Student: What is the starting design, and how does it sit on its target?
The target, a DUF2508 family protein from Lacticaseibacillus saniviri: MFGRTKHQLKTQADQQLLEDIEEARLQIRLKRDLMTQMTDTDEQLKMSLLIQQGIFNFLYHQARVRQVSPKQVAAITAQRMNRDY
The starting antibody Fv, heavy chain (HC) and light chain (LC): VH: DVQLQESGPSLVKPSQTLSLTCSVTGDSSDFFRVSWIRKFPGNRLEYMGYVSSYGITNYNPSLKSRISITRDTSKNQYYLDLNSVTTEDTATYYCANNRLYYWGQGTLVTVSA VL: DIVLTQSPATLSVTPGNSVSLSCRASQSVEFFLHWYQQKSHESPRLLIKAMLILESGIPSRFSGSGSGTDFTLSINSVETEDFGMYFCQQDEQYPLTFGGGTKLEIK

Modelled complex:
């Protein structure tokens, strides 16, 4: 059985970070869409959206600080700017 | 628009590996997951797993000893391998995008001697 | 795994009448409950995402409601093209799971 190198472990961690950023972005999109469909303010959904936005911002910041795939981070940034966000 | 299409053999013998291809065409975002789902006779749907454009996989624990989902980014193709099949693996196999909003047409795979 | 229980297993209805289909989750899926229609020899078609968001191109006679663990798909004034199988699906946690389905058939 072979152990993984430090480079392989960092690469996998970076890929997982990018995956988590995309999942957070998709959840933000879904929760915003759900809020536009509701007639009354749902405070739990509103709080859930704010928390998810905080998670996204934290993960995005981590990707920038760790210099994780600058091309992919730039693409995510472009997608954020193209949405009413 | 994203379009997905399954391809592969319609008949596989027991103990062999079932191998299917999902071809993805049309406009796609930078991030993309391809999931595999199967429908058994009797209309039961089972989520099998996914692979993402970042190479992350997530497999249904019920299948994780037998399943492999891989991708070829240059061809925009995604592959399902299911090892050691039995007649109980007879199903219609679908690939689908993120969160299962778009599905392929499905391909029936029969496992029979 | 989150178990989704759909009821009834079969619903016989005369076109023009309204129906409600039930989906109950074994634990909360918050809003992450989706509804699909599948007709014979076709792939599943998304009807409603996130409990109540009607997918583009789906007739307004379809609607969704519920919360947490109890969800309902309603079809107001069933039309002949509505007959087929209906599945609920959750994506709150992996593995994603589906209900056993409700068959909507002509009475």
């Amino acid at each position: 059985m072979f152990g993984r190198t430090k480079h392989q472990l960092k690469t996998q961690a970076d890929q997982q970070l990018l995956e988590d950023i995309e999942e957070a972005r998709l959840q933000i999109r879904l929760k915003r869409d759900l809020m536009t469909q509701m007639t009354d303010t749902d405070e739990q959904l509103k709080m859930s959206l704010l928390i998810q936005q905080g998670i996204f911002n934290f993960l995005y910041h981590q990707a920038r600080v760790r210099q994780v795939s600058p091309k992919q981070v730039a693409a995510i940034t472009a997608q954020r700017m193209n949405r009413d966000y | 628009d994203v379009q997905l299409q399954e391809s592969g053999p319609s008949l596989v013998k027991p103990s062999q590996t079932l191998s299917l291809t999902c071809s993805v065409t049309g406009d796609s975002s930078d991030f993309f997951r391809v999931s595999w789902i199967r429908k058994f006779p009797g209309n039961r749907l089972e989520y099998m797993g996914y692979v993402s454009s970042y190479g992350i996989t997530n497999y249904n624990p019920s299948l994780k000893s037998r399943i492999s989902i891989t991708r070829d980014t240059s061809k925009n193709q995604y592959y399902l391998d299911l090892n050691s099949v039995t007649t109980e693996d007879t199903a219609t196999y679908y690939c689908a995008n993120n969160r299962l909003y778009y599905w392929g047409q499905g391909t029936l795979v029969t496992v029979s001697a | 795994d989150i178990v989704l229980t759909q009821s009834p297993a079969t619903l016989s209805v005369t076109p023009g009448n309204s129906v409600s289909l039930s989906c109950r989750a074994s634990q909360s899926v918050e809003f992450f409950l989706h509804w699909y229609q599948q007709k014979s020899h076709e792939s599943p078609r998304l009807l409603i995402k996130a409990m109540l968001i009607l997918e583009s191109g789906i007739p307004s006679r379809f609607s969704g409601s519920g919360s947490g663990t109890d969800f309902t798909l309603s079809i107001n004034s069933v039309e002949t093209e509505d007959f087929g199988m209906y599945f609920c699906q959750q994506d709150e946690q992996y593995p994603l799971t589906f209900g056993g389905g409700t068959k909507l058939e002509i009475k």

Tutor: Every structure and outcome here is computed, and none rests on a binding measurement. Numbering runs sequentially along each chain, and binder residues carry an HC or LC label.

The site is mostly helical. HC R33 forms salt bridges with target E19 and E23, and HC R99 with E23. HC Y50 and S52 hydrogen-bond to target E19, with HC Y54 and I56 alongside. The LC covers a greasier patch around target L30, L34 and L45. Each trial is compared with the baseline, the best design so far.

Student: Trial 1 combines HC F31->L, HC Y50->Q and LC F32->L. HC F31 has no stable contact, HC Y50 bonds to target E19, and LC F32 rests against target L30. Is the variant predicted to bind worse?

Tutor: No, it is equivalent, so the baseline stays. Neither new HC residue holds a contact, and LC L32 only grazes target Q27 and L30. The lost contacts seem dispensable here.

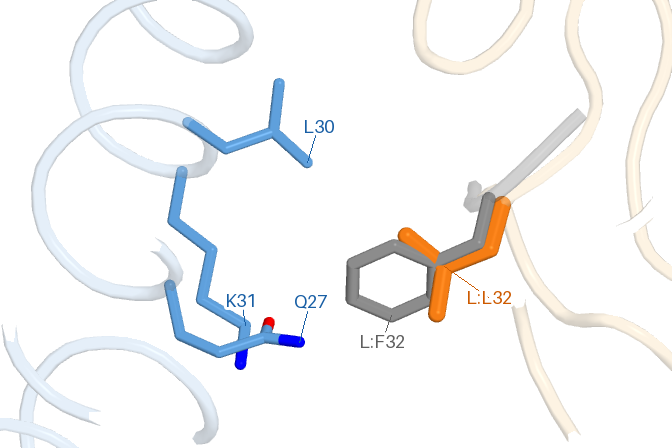
LC F32->L near target Q27, L30 and K31, with the old side chain gray, the new one orange and target residues blue. Throughout, dashed lines are the polar contacts of just the one model drawn; a bond that most other predictions lack is treated as absent in the text.

Student: Trial 2 pairs HC F31->S, at that noncontacting position, with LC F31->L, whose ring lies against target L34 and L45. Is it a predicted upgrade?

Tutor: No, a downgrade, and the model cannot place the binder reliably. Losing the LC ring from the leucine patch is a plausible cause, though the swaps are not separated.

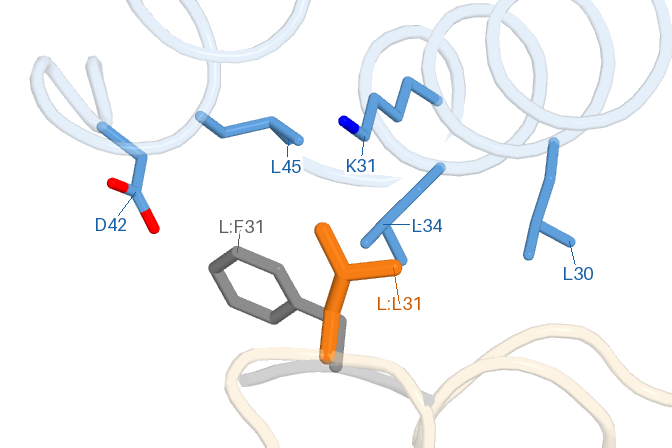
LC F31->L beside target L34, D42 and L45.

Student: Trial 3 is LC F32->Y alone, where the ring meets target L30. Should the binder get stickier?

Tutor: Yes, it is predicted to be stickier and becomes the baseline. LC Y32 keeps target L30 and adds contact and a hydrogen bond with Q27, while LC F31 now reaches L30 too. The hydroxyl probably suits this border between polar and greasy surface.

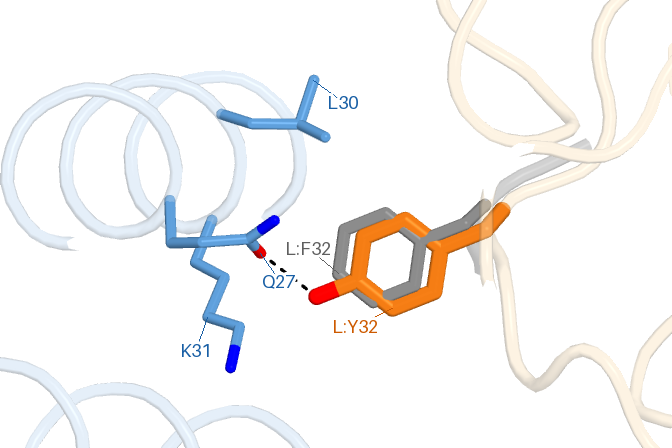
LC F32->Y with target Q27, L30 and K31.

Student: Trial 4 is HC Y101->F, where the tyrosine just brushes target L30. Is predicted binding worse?

Tutor: Yes, it is worse. HC F101 holds no contact and LC F31 loses target L30, although HC Y54 gains target Q72. The hydroxyl may help position neighboring loops, but the contacts explain little.

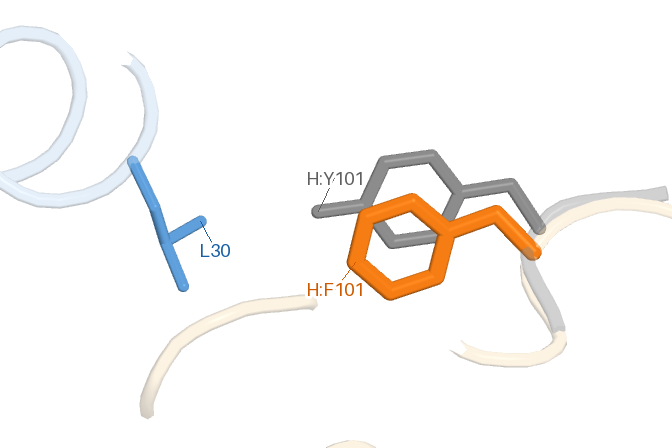
HC Y101->F near target L30.

Student: Trial 5 makes HC S29->I and HC I56->V. The serine skims target Q79 and R83, and the isoleucine lies against target Q15, Q16 and E19. Is that an upgrade in the model?

Tutor: No, a large downgrade. No dependable pose emerges, so there are no contacts to explain it, and neither swap can be singled out.

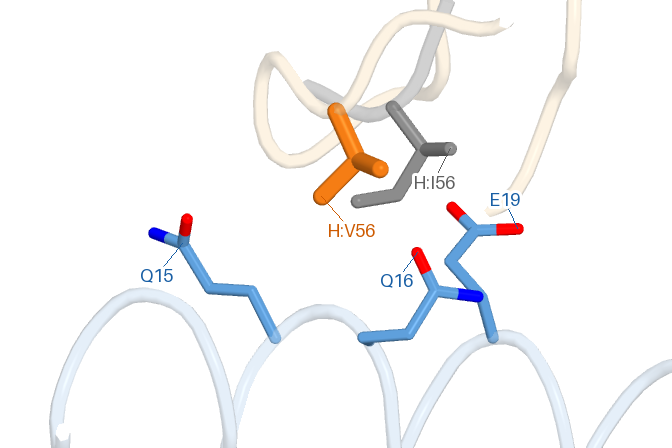
HC I56->V beside target Q15, Q16 and E19.

Student: Trial 6 tries HC S52->Y and HC Y54->D. The serine bonds to target E19, while the tyrosine covers target L18, E19 and E22 and bonds to E22. Is the binder expected to be stickier?

Tutor: No, far less sticky, and its placement is uncertain. A bulky ring may not fit where serine did, and aspartate would probably be repelled by the target's glutamates.

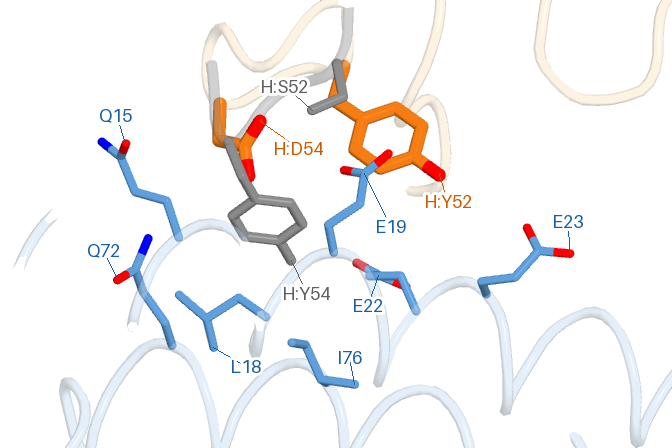
HC S52->Y and Y54->D near target L18, E19 and E22, with the variant laid onto the earlier design's pose.

Student: Trial 7 is HC R99->H, at the salt bridge to target E23. Is computed binding worse?

Tutor: No, it is equivalent, and arginine stays. HC H99 hydrogen-bonds to target E23, so a polar partner appears sufficient without a full positive charge.

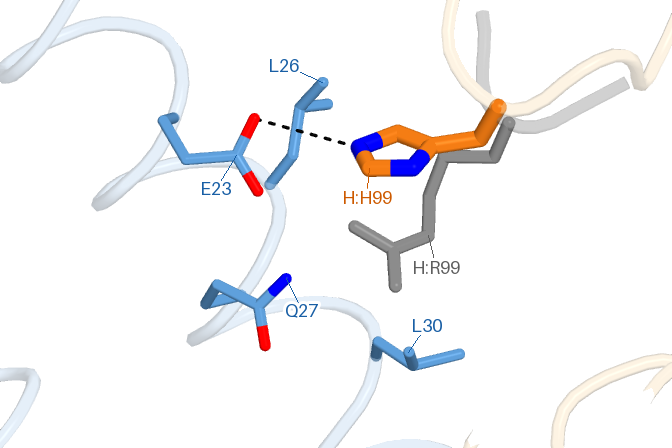
HC R99->H with target E23, L26 and Q27.

Student: Trial 8 brings HC S29->H, S52->D and N98->L. The old residues respectively skim target Q79 and R83, bond to E19, and graze L26. Is this a predicted upgrade?

Tutor: No, a large downgrade with no trustworthy pose. HC D52 would put a negative charge beside target E19, a likely problem, but the other swaps could contribute.

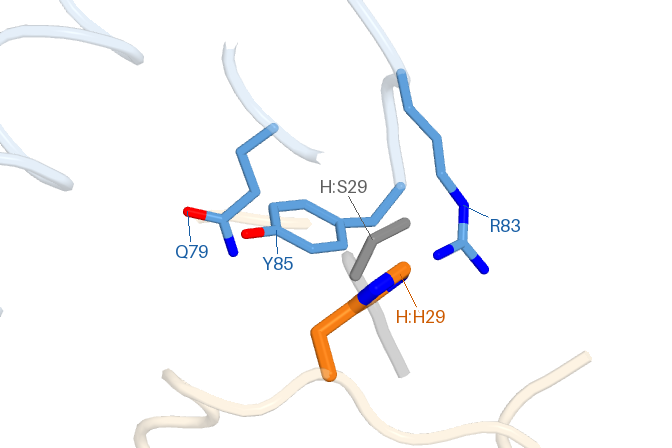
HC S29->H near target Q79, R83 and Y85.

Student: Trial 9 combines HC S29->I with LC F31->Y and LC Y32->N. HC S29 lightly touches target Q79 and R83. LC F31 meets target L30, K31, L34 and L45, and LC Y32 covers target Q27 and L30, bonding to Q27. Does the model find it stickier?

Tutor: Yes, stickier, and all three swaps enter the baseline. HC I29 settles against target Q79. LC Y31 keeps target L34 and L45 and hydrogen-bonds to D42, while LC N32 only brushes target Q27 and L30. The gains apparently outweigh the lost Q27 bond, though the credit cannot be divided.

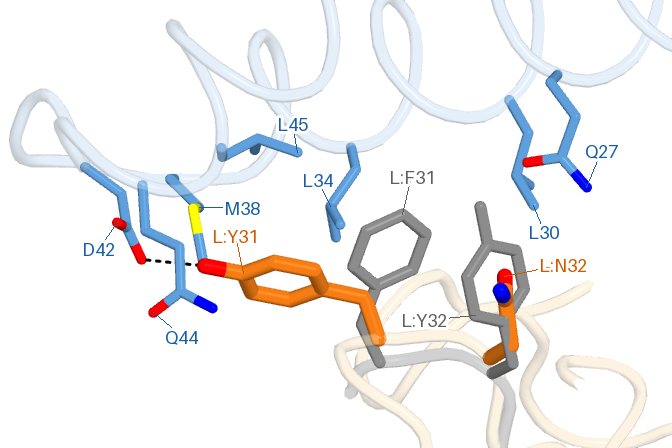
LC F31->Y and Y32->N among target Q27, L30, L34, D42 and L45.

Student: Trial 10 revisits HC I56->V alone, against target Q15, Q16 and E19. Is it expected to bind worse?

Tutor: No, it is equivalent, and isoleucine stays. Valine reaches the same residues, although HC Y54 loses some contact with target Q15. Both swaps from trial 5 are now present without harm, so that result may reflect the different LC or an unsteady prediction.

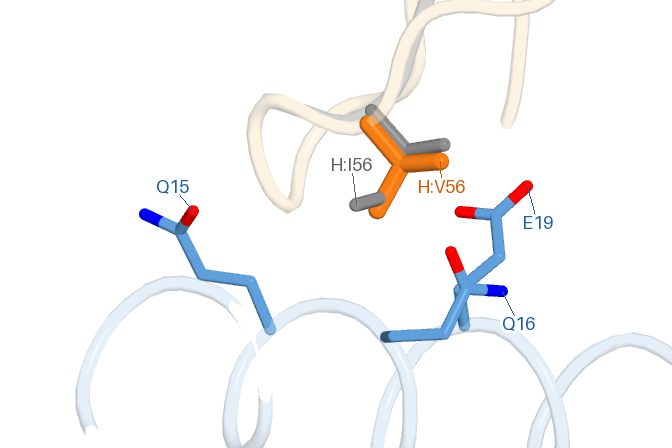
HC I56->V with target Q15, Q16 and E19.

Student: Trial 11 is HC I29->L, where isoleucine leans on target Q79. Is it a computed upgrade?

Tutor: No, a sideways move, and it is not kept. Leucine reaches target Q79 and R83, while HC Y54 loses its bond to target E22. Either branched hydrocarbon seems able to lie along these long polar side chains.

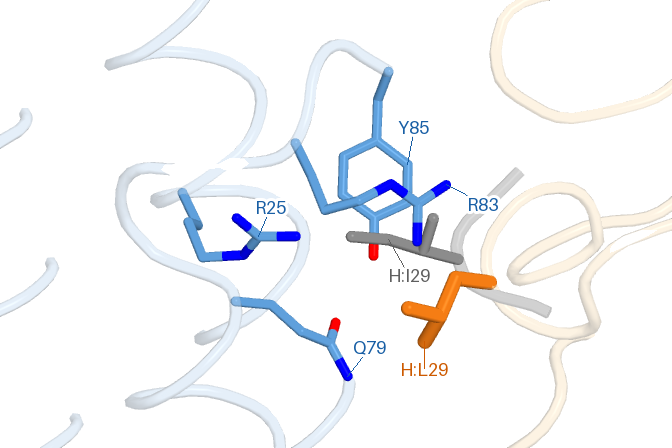
HC I29->L near target Q79 and R83.

Student: Trial 12 makes LC E30->D and LC L52->K. The glutamate grazes target K31 and S48, and the leucine sits against target L34, Q37 and M38. Should it be stickier?

Tutor: Yes, it is predicted to be stickier, and both swaps are carried forward. LC D30 forms a salt bridge with target K31 and a hydrogen bond with S48, perhaps because the shorter side chain positions its charge better. LC K52 keeps leucine's contacts, presumably through its hydrocarbon stem, and LC Y31 gains target Q44. Neither swap is tested alone.

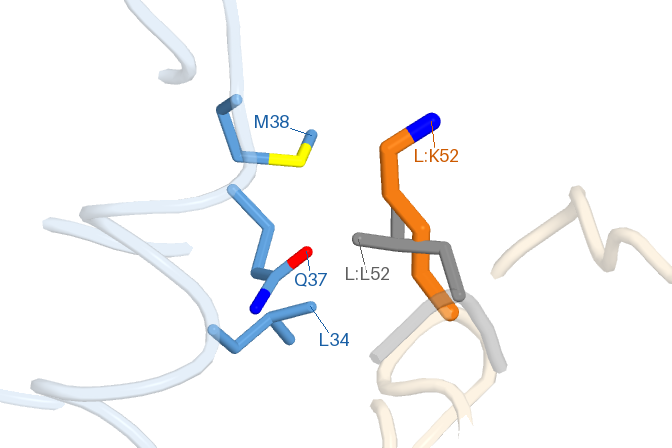
LC L52->K against target L34, Q37 and M38.

Student: Trial 13 pairs LC N32->S with LC I53->V. The asparagine brushes target Q27 and L30, and the isoleucine meets target D33 and L34. Is predicted binding worse?

Tutor: Yes, far worse. LC S32 holds no contact, and LC V53 trades target D33 for Q37. LC D30 loses its links to target K31 and S48, and HC Y54 its backbone hydrogen bond with target Q15. The smaller side chains may let the whole binder shift.

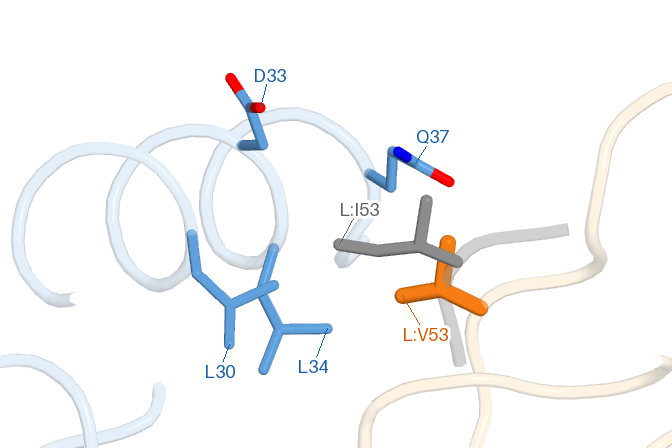
LC I53->V near target D33, L34 and Q37.

Student: Trial 14 tries HC R99->F and LC K52->Y. The arginine pairs with target E23, and the lysine spans target L34, Q37 and M38. Is it an upgrade in the model?

Tutor: No, a large downgrade. HC F99 moves onto target L26, and LC Y52 retains only target L34. A new salt bridge from HC D30 to target R29 evidently does not compensate. Unlike histidine, phenylalanine cannot hydrogen-bond to target E23, which may be part of the cost.

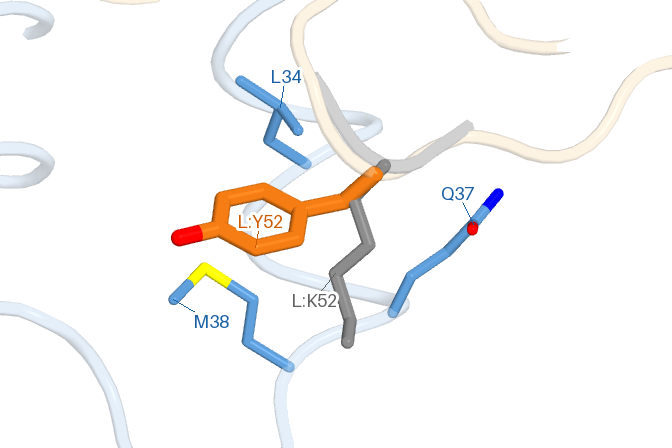
LC K52->Y beside target L34, Q37 and M38.

Student: Trial 15 makes HC I29->T, F32->R and Y54->V. The isoleucine touches target Q79 and R83, the phenylalanine E19, E22 and L26, and the tyrosine Q15, L18, E19 and E22. Is the binder expected to be stickier?

Tutor: No, less sticky. HC T29 and R32 find no lasting partner, HC V54 reaches only target Q15, and HC Y50 lets go of target E19. Even near glutamates, an added positive charge apparently cannot make up for the lost coverage.

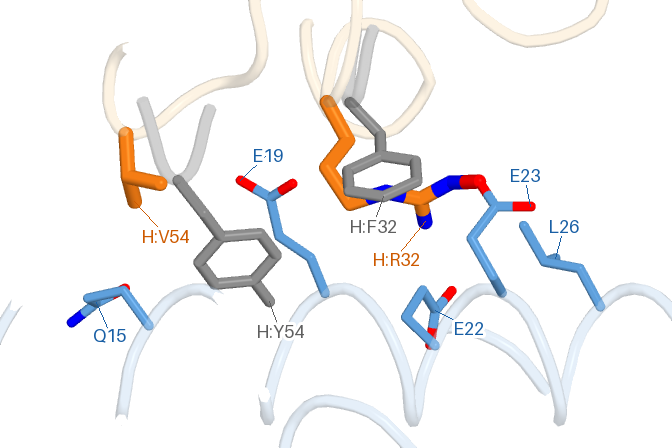
HC F32->R and Y54->V near target Q15, E19, E22 and L26, with the old binder laid onto the new pose.

Student: Trial 16 is LC Y31->N alone. The tyrosine lies against target L34, Q44 and L45 and hydrogen-bonds to D42 and the L45 backbone. Is computed binding worse?

Tutor: Yes, far worse. Asparagine keeps target L34 and bonds to target K31 but loses the rest. It is probably too small to cover the leucines and reach target D42.

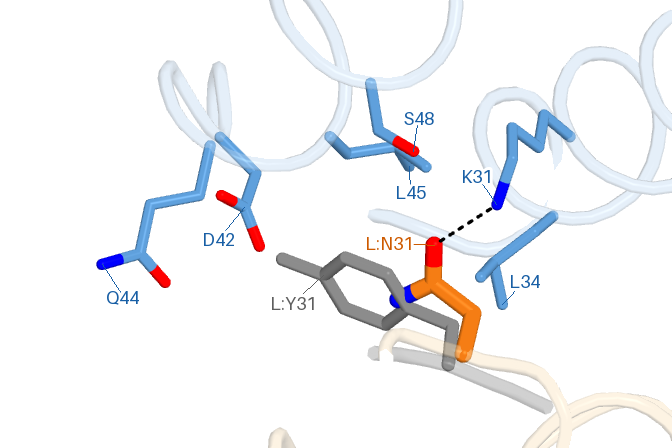
LC Y31->N among target K31, L34, D42 and L45.

Student: Trial 17 combines HC I29->G, HC I56->K and LC Y31->W. HC I29 touches target Q79 and R83, HC I56 meets target Q15, Q16 and E19, and LC Y31 has the contacts just described. Is it a predicted upgrade?

Tutor: No, a large downgrade. HC G29 loses contact, while HC K56 bonds to target Q16 but gives up Q15. LC W31 covers target L34, Q44, L45 and S48 without tyrosine's hydrogen bonds, and LC D30 loses its partners. Ring size alone may not suffice, though the blame could be shared.

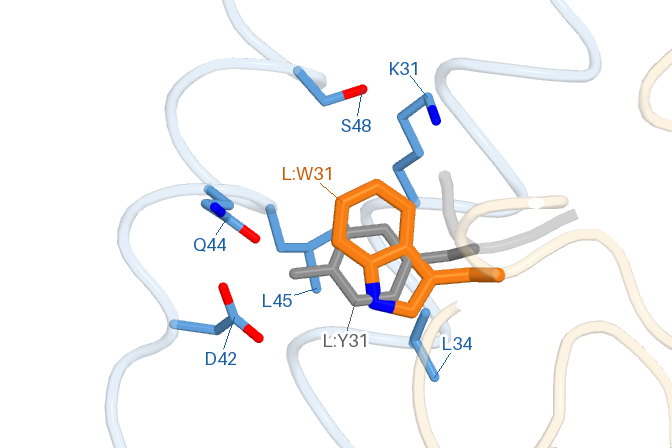
LC Y31->W among target L34, D42, Q44, L45 and S48.

Student: Which design comes out best overall?

Tutor: The trial 12 design, carrying HC S29->I and LC E30->D, F31->Y, F32->N and L52->K. It is predicted to bind far better than the start, with moderate confidence in the interface.
Its sequence: VH: DVQLQESGPSLVKPSQTLSLTCSVTGDSIDFFRVSWIRKFPGNRLEYMGYVSSYGITNYNPSLKSRISITRDTSKNQYYLDLNSVTTEDTATYYCANNRLYYWGQGTLVTVSA VL: DIVLTQSPATLSVTPGNSVSLSCRASQSVDYNLHWYQQKSHESPRLLIKAMKILESGIPSRFSGSGSGTDFTLSINSVETEDFGMYFCQQDEQYPLTFGGGTKLEIK

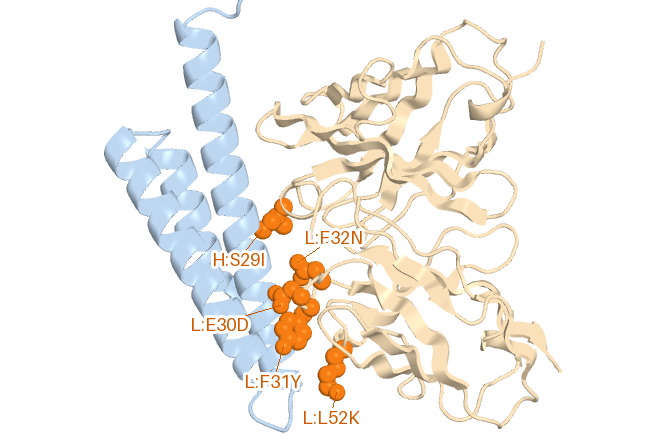
The final complex, with the target pale blue, the binder pale orange and side chains that differ from the start as orange spheres.

Student: So what does this target want from a binder?

Tutor: At the acidic patch of target E19, E22 and E23, the predictions favor positive or hydrogen-bonding partners, namely HC R33, a small HC S52, and arginine or histidine at HC 99. Rings at HC 32 and 54 cover that helix, and branched hydrocarbons suit HC 29 and 56.

On the LC, they favor tyrosine at 31, covering target L34 and L45 while bonding to D42. They also favor LC D30 facing target K31 and S48, with LC K52 and I53 against target L34.

The clearest things to avoid, each predicted to hurt on its own, are shrinking LC Y31 to asparagine and removing the hydroxyl of HC Y101. Combined swaps also argue, less directly, against acids at HC 52 or 54, rings at HC 99 and LC 52, and trimming LC N32 and I53 together.